# Fitting a minibinder to a YbaB/EbfC family protein

The surface our binder covers is formed mainly by two helical stretches of the target, where leucines and other nonpolar side chains lie among glutamines and charged residues. The target is a YbaB/EbfC family nucleoid-associated protein from Micromonosporaceae, and the 91-residue minibinder meets it with two helices. All structures and binding changes here are computed, and none has been checked by measurement.

Target sequence: MSINQEQLNHLRQQALALQAEVANVQEAMNATEVTGVAADGQVTVTMTAAGEFLSVHLDPNVLEDNPADEVEALILAALRDATAQLKDHAAQRTGAISSVLDRLRAS

Starting binder: DEESEEEEEEEKEEVEELLEQIIRMFGFLARFFGNFGDDETTDFFRRIYEFFMELLEDLAELVDDEEAEEIERVKEAIEEEYEEFLEARRR

Each step alters the running best, initially this starting binder.

## Step 1: phenylalanine 51 to histidine

Q: Phe51, on the binder's second helix, rests against target Leu18, Leu101, Leu104 and Arg105. Should a histidine variant bind worse than the running best?

A: Yes, it is predicted to bind far worse, and it has no reliable pose. The smaller, more polar ring probably suits this leucine patch poorly.

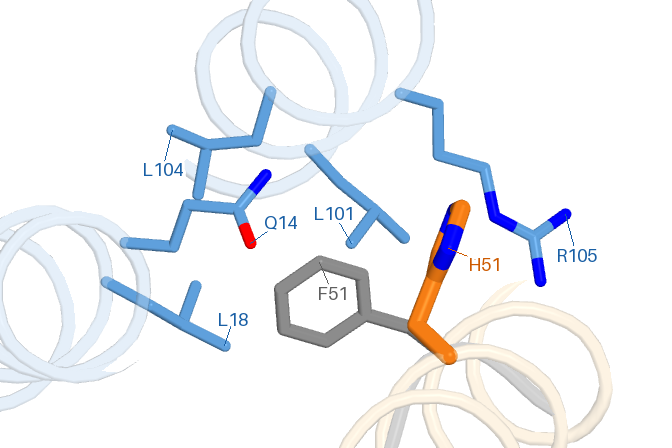
Phenylalanine 51 (old, gray) to histidine (new, orange), overlaid on the earlier pose, with target Leu18, Leu101, Leu104 and Arg105 in blue. In every panel, a dashed line is a polar contact in that particular model; the discussion ignores those that don't recur across predictions.

## Step 2: glutamate 54 to glycine

Q: Binder Glu54, a turn along, grazes target Arg105. Is glycine an upgrade or a downgrade?

A: Neither; the prediction is a sideways move, and we keep glutamate. Glycine makes no lasting contact, while binder Leu55 picks up target Leu11. So marginal a contact was apparently dispensable.

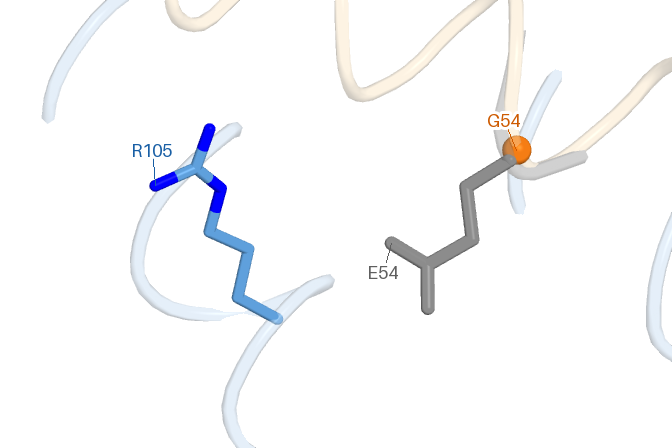
Glutamate 54 to glycine, beside target Arg105.

## Step 3: valine 15 to glutamate, phenylalanine 51 to histidine

Q: Val15, on the binder's first helix, touches target Leu8, and binder Phe51 covers the leucine patch. Does this pair compromise binding?

A: Yes, predicted binding is badly compromised, with no trustworthy pose. Histidine alone already does that, so we cannot judge the glutamate.

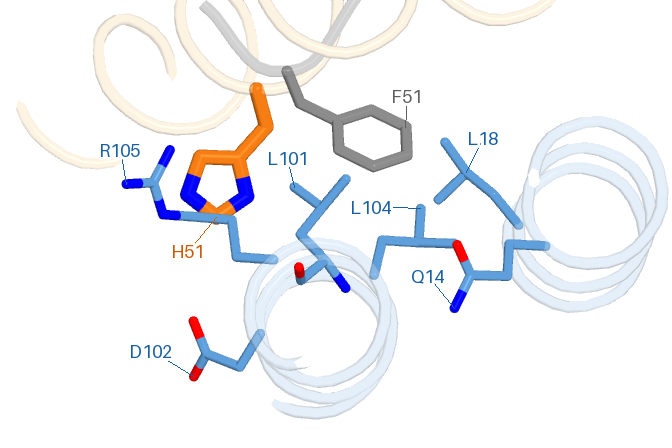
Phenylalanine 51 to histidine, near target Leu18, Leu101 and Leu104.

## Step 4: glutamate 14 to aspartate, leucine 29 to phenylalanine, phenylalanine 51 to tyrosine

Q: Binder Glu14 hydrogen-bonds to target Gln5 and forms a salt bridge with Arg12. Binder Leu29 touches target Val22, and binder Phe51 the leucine patch. Gain, loss, or wash?

A: A predicted loss. The shorter aspartate only brushes Arg12, the new phenylalanine adds target Ile97, and tyrosine keeps the old ring's partners. Lost polar bonds or a hydroxyl among leucines could be responsible, but the substitutions are not separated.

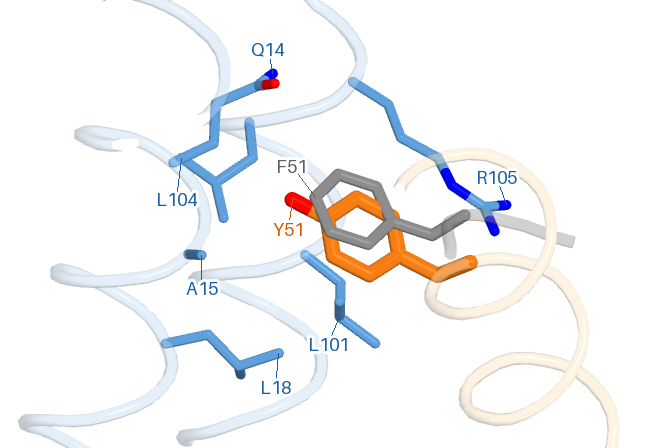
Phenylalanine 51 to tyrosine, near target Leu18, Leu101 and Leu104.

## Step 5: glutamate 14 to leucine

Q: Binder Glu14 bonds to target Gln5 and Arg12. Is a leucine variant worse at binding than the running best?

A: No, they are predicted to be comparable, and glutamate stays. Leucine gives up both bonds but lies against Arg12, so nonpolar contact may compensate.

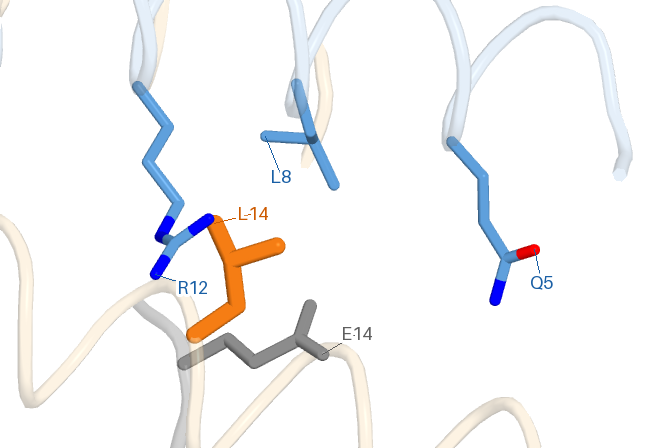
Glutamate 14 to leucine, with target Gln5, Leu8 and Arg12.

## Step 6: phenylalanine 36 to leucine, phenylalanine 51 to leucine

Q: Binder Phe36 meets target Lys87 and Ala90, while binder Phe51 occupies the leucine patch. Should this variant bind worse?

A: Yes, far worse by prediction, and it cannot be placed reliably. Leucine is also nonpolar, which suggests that size or shape matters at one or both positions.

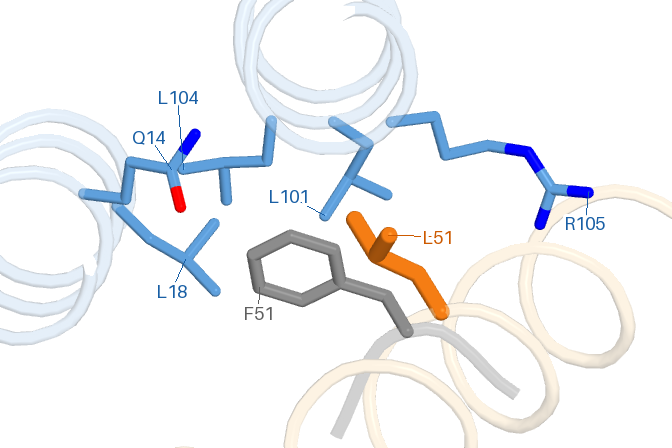
Phenylalanine 51 to leucine, near target Leu18, Leu101 and Leu104.

## Step 7: glutamate 40 to arginine

Q: Glu40, early in the binder's second helix, has no stable target contact. Is arginine an upgrade or a downgrade?

A: A predicted upgrade, which we carry forward. Arginine forms a salt bridge with target Asp88 and leans on Ala91. Binder Thr41 also gains Ala91, and binder Phe36 reaches target Ala49. A long, positive side chain likely complements an aspartate that glutamate would repel.

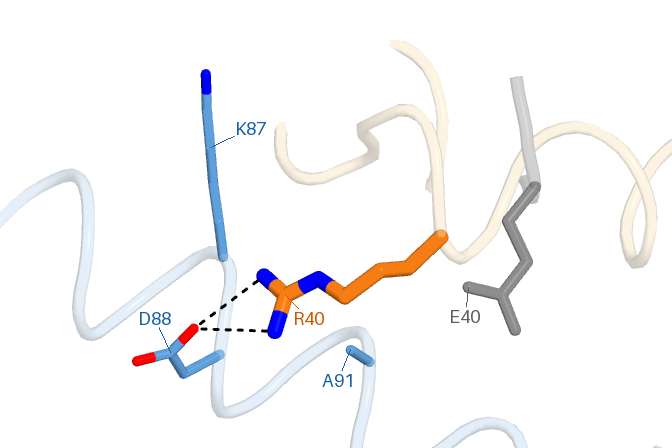
Glutamate 40 to arginine, with target Lys87, Asp88 and Ala91.

## Step 8: phenylalanine 44 to leucine, phenylalanine 51 to methionine, aspartate 58 to asparagine

Q: Binder Phe44 spans target Thr94, Ile97, Ser98 and Leu101. Binder Phe51 covers the leucine patch, and binder Asp58 touches target Leu11. Do these substitutions compromise binding?

A: Yes, severely, in the prediction. Leucine loses target Leu101, methionine loses target Leu18, and asparagine keeps Leu11. The salt bridge to target Asp88 also disappears. Thinner coverage of the leucines is a plausible cause, though no substitution is isolated.

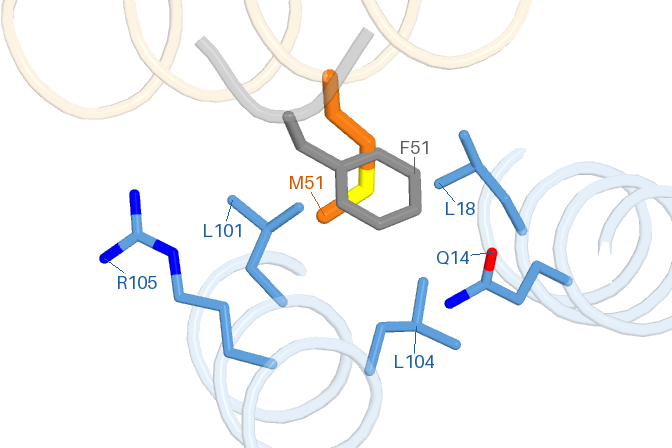
Phenylalanine 51 to methionine, near target Leu18, Leu101 and Leu104.

## Step 9: phenylalanine 51 to asparagine, leucine 62 to alanine

Q: Binder Phe51 sits on the leucine patch, and binder Leu62 on target Gln7 and Leu8. Gain, loss, or wash?

A: A large predicted loss, without a dependable pose. Both substitutions remove nonpolar bulk, which may be why.

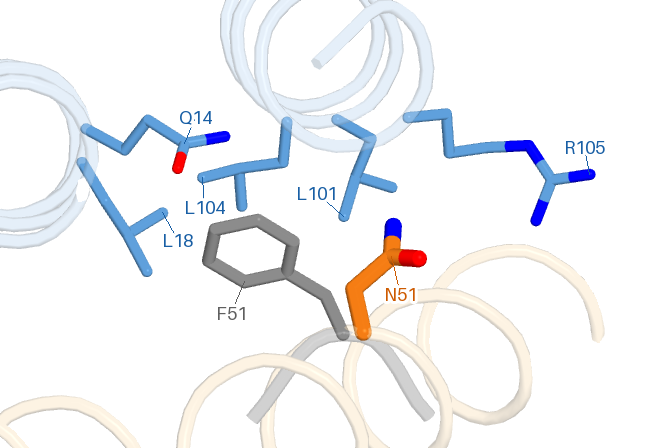
Phenylalanine 51 to asparagine, near target Leu18, Leu101 and Leu104.

## Step 10: phenylalanine 51 to glutamate

Q: The binder's ring contacts target Leu18, Leu101 and Leu104. Is a glutamate variant worse than the running best?

A: Yes, it is predicted to bind worse. Of those leucines, glutamate retains only Leu101, but it forms a salt bridge with target Arg105. That may explain why the setback is milder than histidine's was on the starting binder.

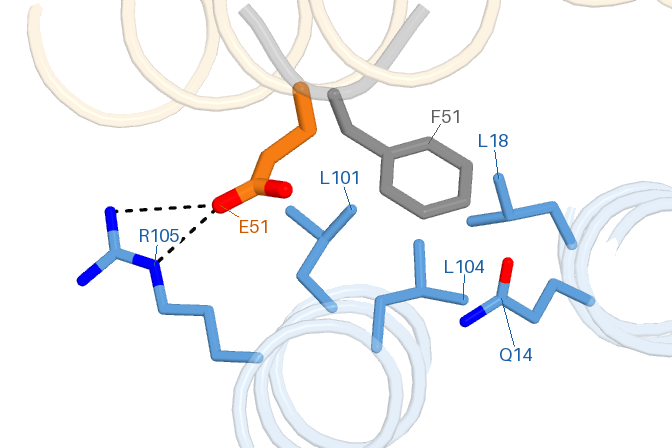
Phenylalanine 51 to glutamate, with target Leu18, Leu101, Leu104 and Arg105.

## Step 11: glutamate 50 to arginine, glutamate 54 to asparagine, aspartate 58 to serine

Q: Binder Glu50 skims target Arg105, with which binder Glu54 now forms a salt bridge. Binder Asp58 touches target Leu11. Should this variant bind worse?

A: No, about the same is expected, and the running best stands. Arginine and asparagine make no persistent contact, while serine keeps Leu11. Pairing charges with Arg105 from here seems to add little.

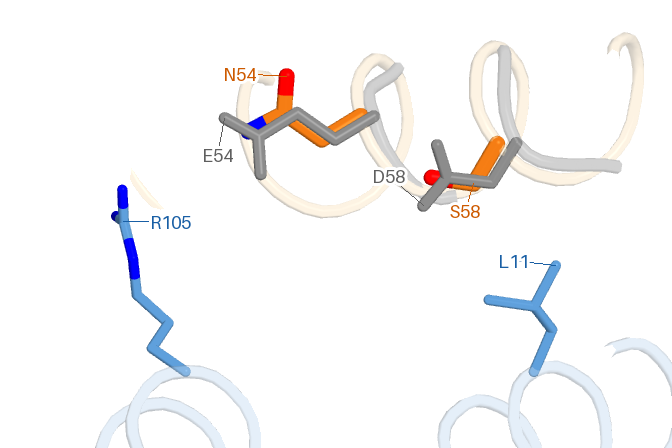
Aspartate 58 to serine and glutamate 54 to asparagine, with target Leu11 and Arg105.

## Step 12: valine 15 to tryptophan, phenylalanine 36 to glutamine, leucine 62 to asparagine

Q: Binder Val15 and Leu62 share target Leu8, the latter also touching Gln7. Binder Phe36 now meets target Met29, Ala49 and Leu86. Upgrade or downgrade?

A: A predicted downgrade. On the target, tryptophan only grazes Leu8 and Arg12, glutamine hydrogen-bonds to the Ala49 backbone, and asparagine touches Asn4 and Gln7. The new bond probably cannot repay the lost nonpolar packing.

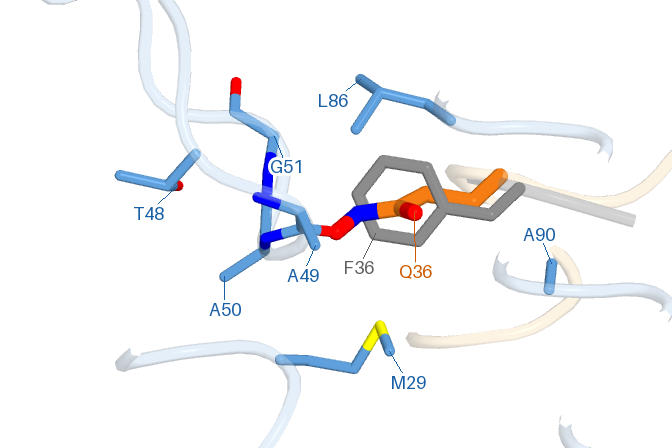
Phenylalanine 36 to glutamine, with target Met29, Ala49 and Leu86.

## Step 13: methionine 25 to isoleucine, leucine 29 to glutamine

Q: Met25, on the binder's first helix, lies across target Ala15, Leu18, Gln19 and Val22. Binder Leu29 also touches Val22. Does this pair compromise binding?

A: Yes, modelled binding suffers. Isoleucine loses target Ala15 and Leu18, while glutamine stays against Val22. Shorter reach, or an amide on a nonpolar surface, could explain it.

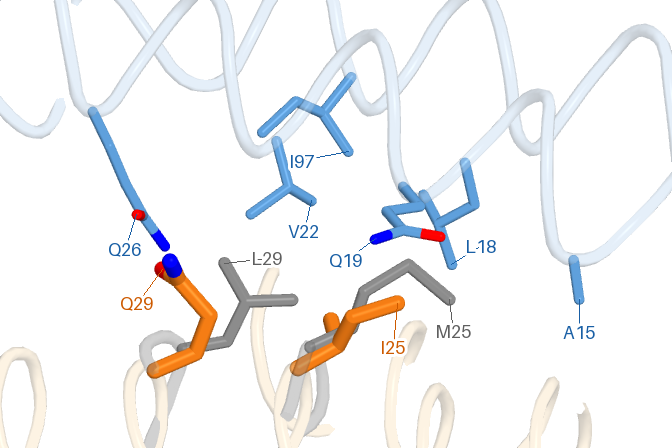
Methionine 25 to isoleucine and leucine 29 to glutamine, with target Ala15, Leu18, Gln19 and Val22.

## Step 14: threonine 41 to valine

Q: Binder Thr41 rests on target Ala91. Is valine a gain, loss, or wash?

A: A predicted wash, so threonine stays. Valine just brushes target Thr94, and nearby contacts reshuffle. The hydroxyl appears to contribute little.

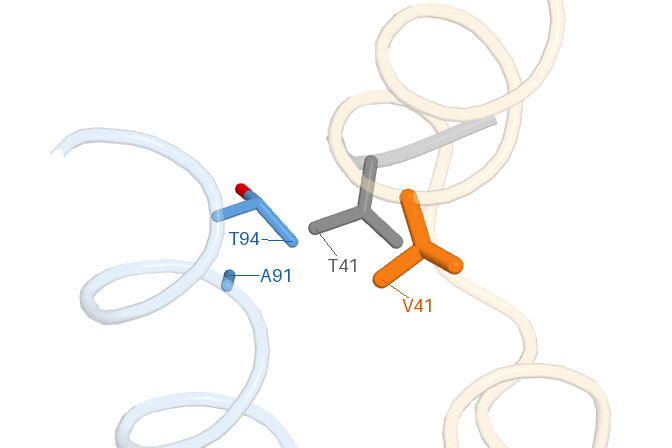
Threonine 41 to valine, with target Ala91 and Thr94.

## Step 15: methionine 25 to arginine, arginine 47 to alanine, leucine 59 to alanine

Q: Binder Met25 covers target Ala15, Leu18, Gln19 and Val22. Binder Arg47 bonds to target Ser98 and Asp102, and binder Leu59 touches target Leu11. Is this variant worse than the running best?

A: Yes, it is computed to bind worse. On the target, the new arginine trades Ala15 and Leu18 for Ala23 and a hydrogen bond to Gln26. Binder Ala47 makes only a backbone hydrogen bond with target Arg105, and binder Ala59 scarcely reaches target Leu8 and Leu11. Reduced packing and the missing Asp102 salt bridge may both contribute.

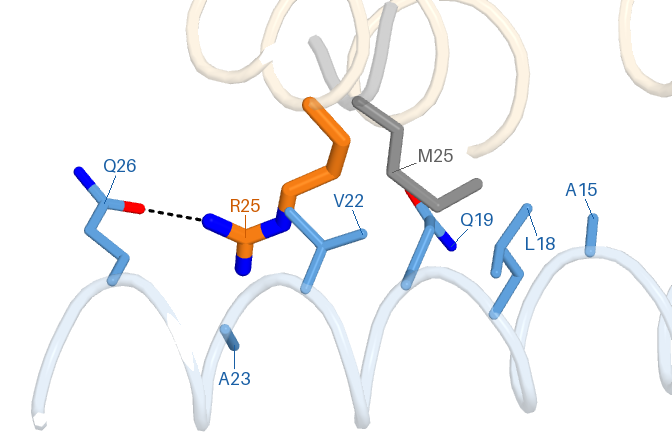
Methionine 25 to arginine, with target Leu18, Gln19, Val22 and Gln26.

## Step 16: glutamate 11 to phenylalanine, asparagine 35 to arginine

Q: Toward opposite ends of the binder's first helix, Glu11 grazes target Gln5 and Leu8, while binder Asn35 has no lasting target contact. Should this variant bind worse?

A: No, it is predicted to bind better, and both substitutions join the running best. Phenylalanine settles against target Asn4, Gln5 and Leu8, while arginine hydrogen-bonds to the backbone of target Ala49 and Ala50. Either or both may help by extending the interface.

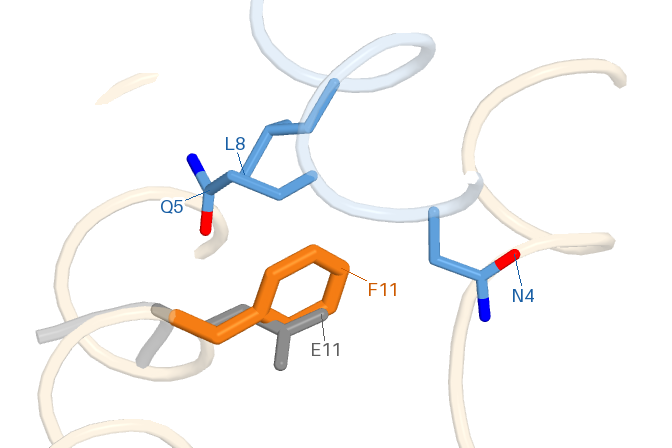
Glutamate 11 to phenylalanine, with target Asn4, Gln5 and Leu8.

## Step 17: methionine 25 to leucine, phenylalanine 44 to valine, isoleucine 48 to valine

Q: Binder Met25 touches target Ala15, Leu18 and Gln19. Binder Phe44 meets target Thr94, Ile97 and Ser98, and binder Ile48 skims target Ile97 and Leu101. Upgrade or downgrade?

A: A predicted upgrade, and all three are kept. Leucine retains target Leu18 and Gln19, binder Val44 retains Thr94 and Ile97, and binder Val48 remains marginal. Binder Phe32 gains target Gln26 and binder Phe51 gains target Gln14, while some other contacts vanish. Smaller side chains may let the helices settle differently, but the contacts do not clearly explain the gain.

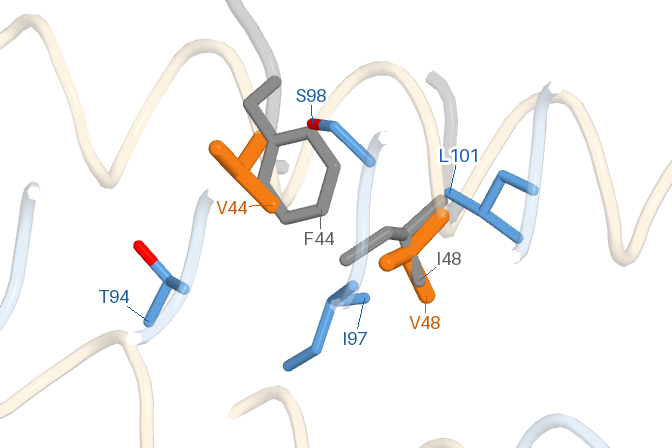
Phenylalanine 44 to valine and isoleucine 48 to valine, with target Thr94, Ile97, Ser98 and Leu101.

## What this target wants

The overall best comes from step 17 and is predicted to bind far better than the start. Its new residues are Phe11, Leu25, Arg35, Arg40, Val44 and Val48.

Final binder: DEESEEEEEEFKEEVEELLEQIIRLFGFLARFFGRFGDDRTTDVFRRVYEFFMELLEDLAELVDDEEAEEIERVKEAIEEEYEEFLEARRR

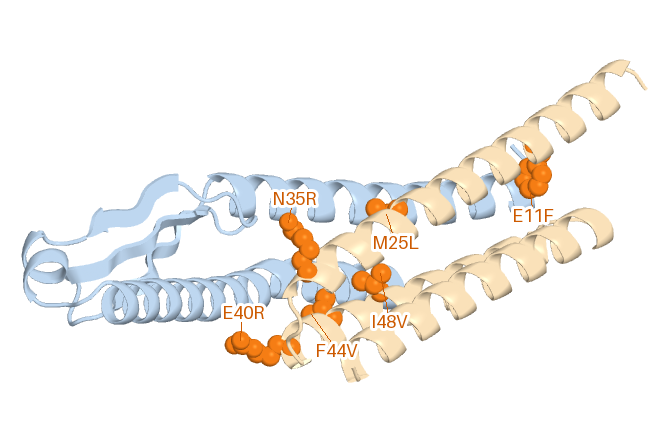
The final complex, with the target pale blue, the binder pale orange and the side chains that differ from the start as orange spheres.

The predictions favor phenylalanine at binder position 51, against target Leu18, Leu101 and Leu104. Every variant replacing it fares worse, although only histidine and glutamate are tested alone. Combined substitutions also suggest keeping nonpolar side chains at binder positions 15, 25, 29, 36, 59 and 62, facing target Leu8, Leu11, Leu18, Val22 and Met29. Bulk is not needed everywhere, since the best design has valines at 44 and 48.

Around that core, the predictions favor arginine at binder position 40, opposite target Asp88, the only gain traced to a single substitution. They also favor, as a pair, binder Phe11 beside target Leu8 and binder Arg35 reaching the target's loop backbone at Ala50.

Binder positions 14, 41, 50, 54 and 58 each tolerate some change, so a modelled salt bridge is not automatically valuable. What the predictions disfavor is trading coverage of the target's nonpolar surface for polar or charged side chains, even when they bring a new hydrogen bond or salt bridge.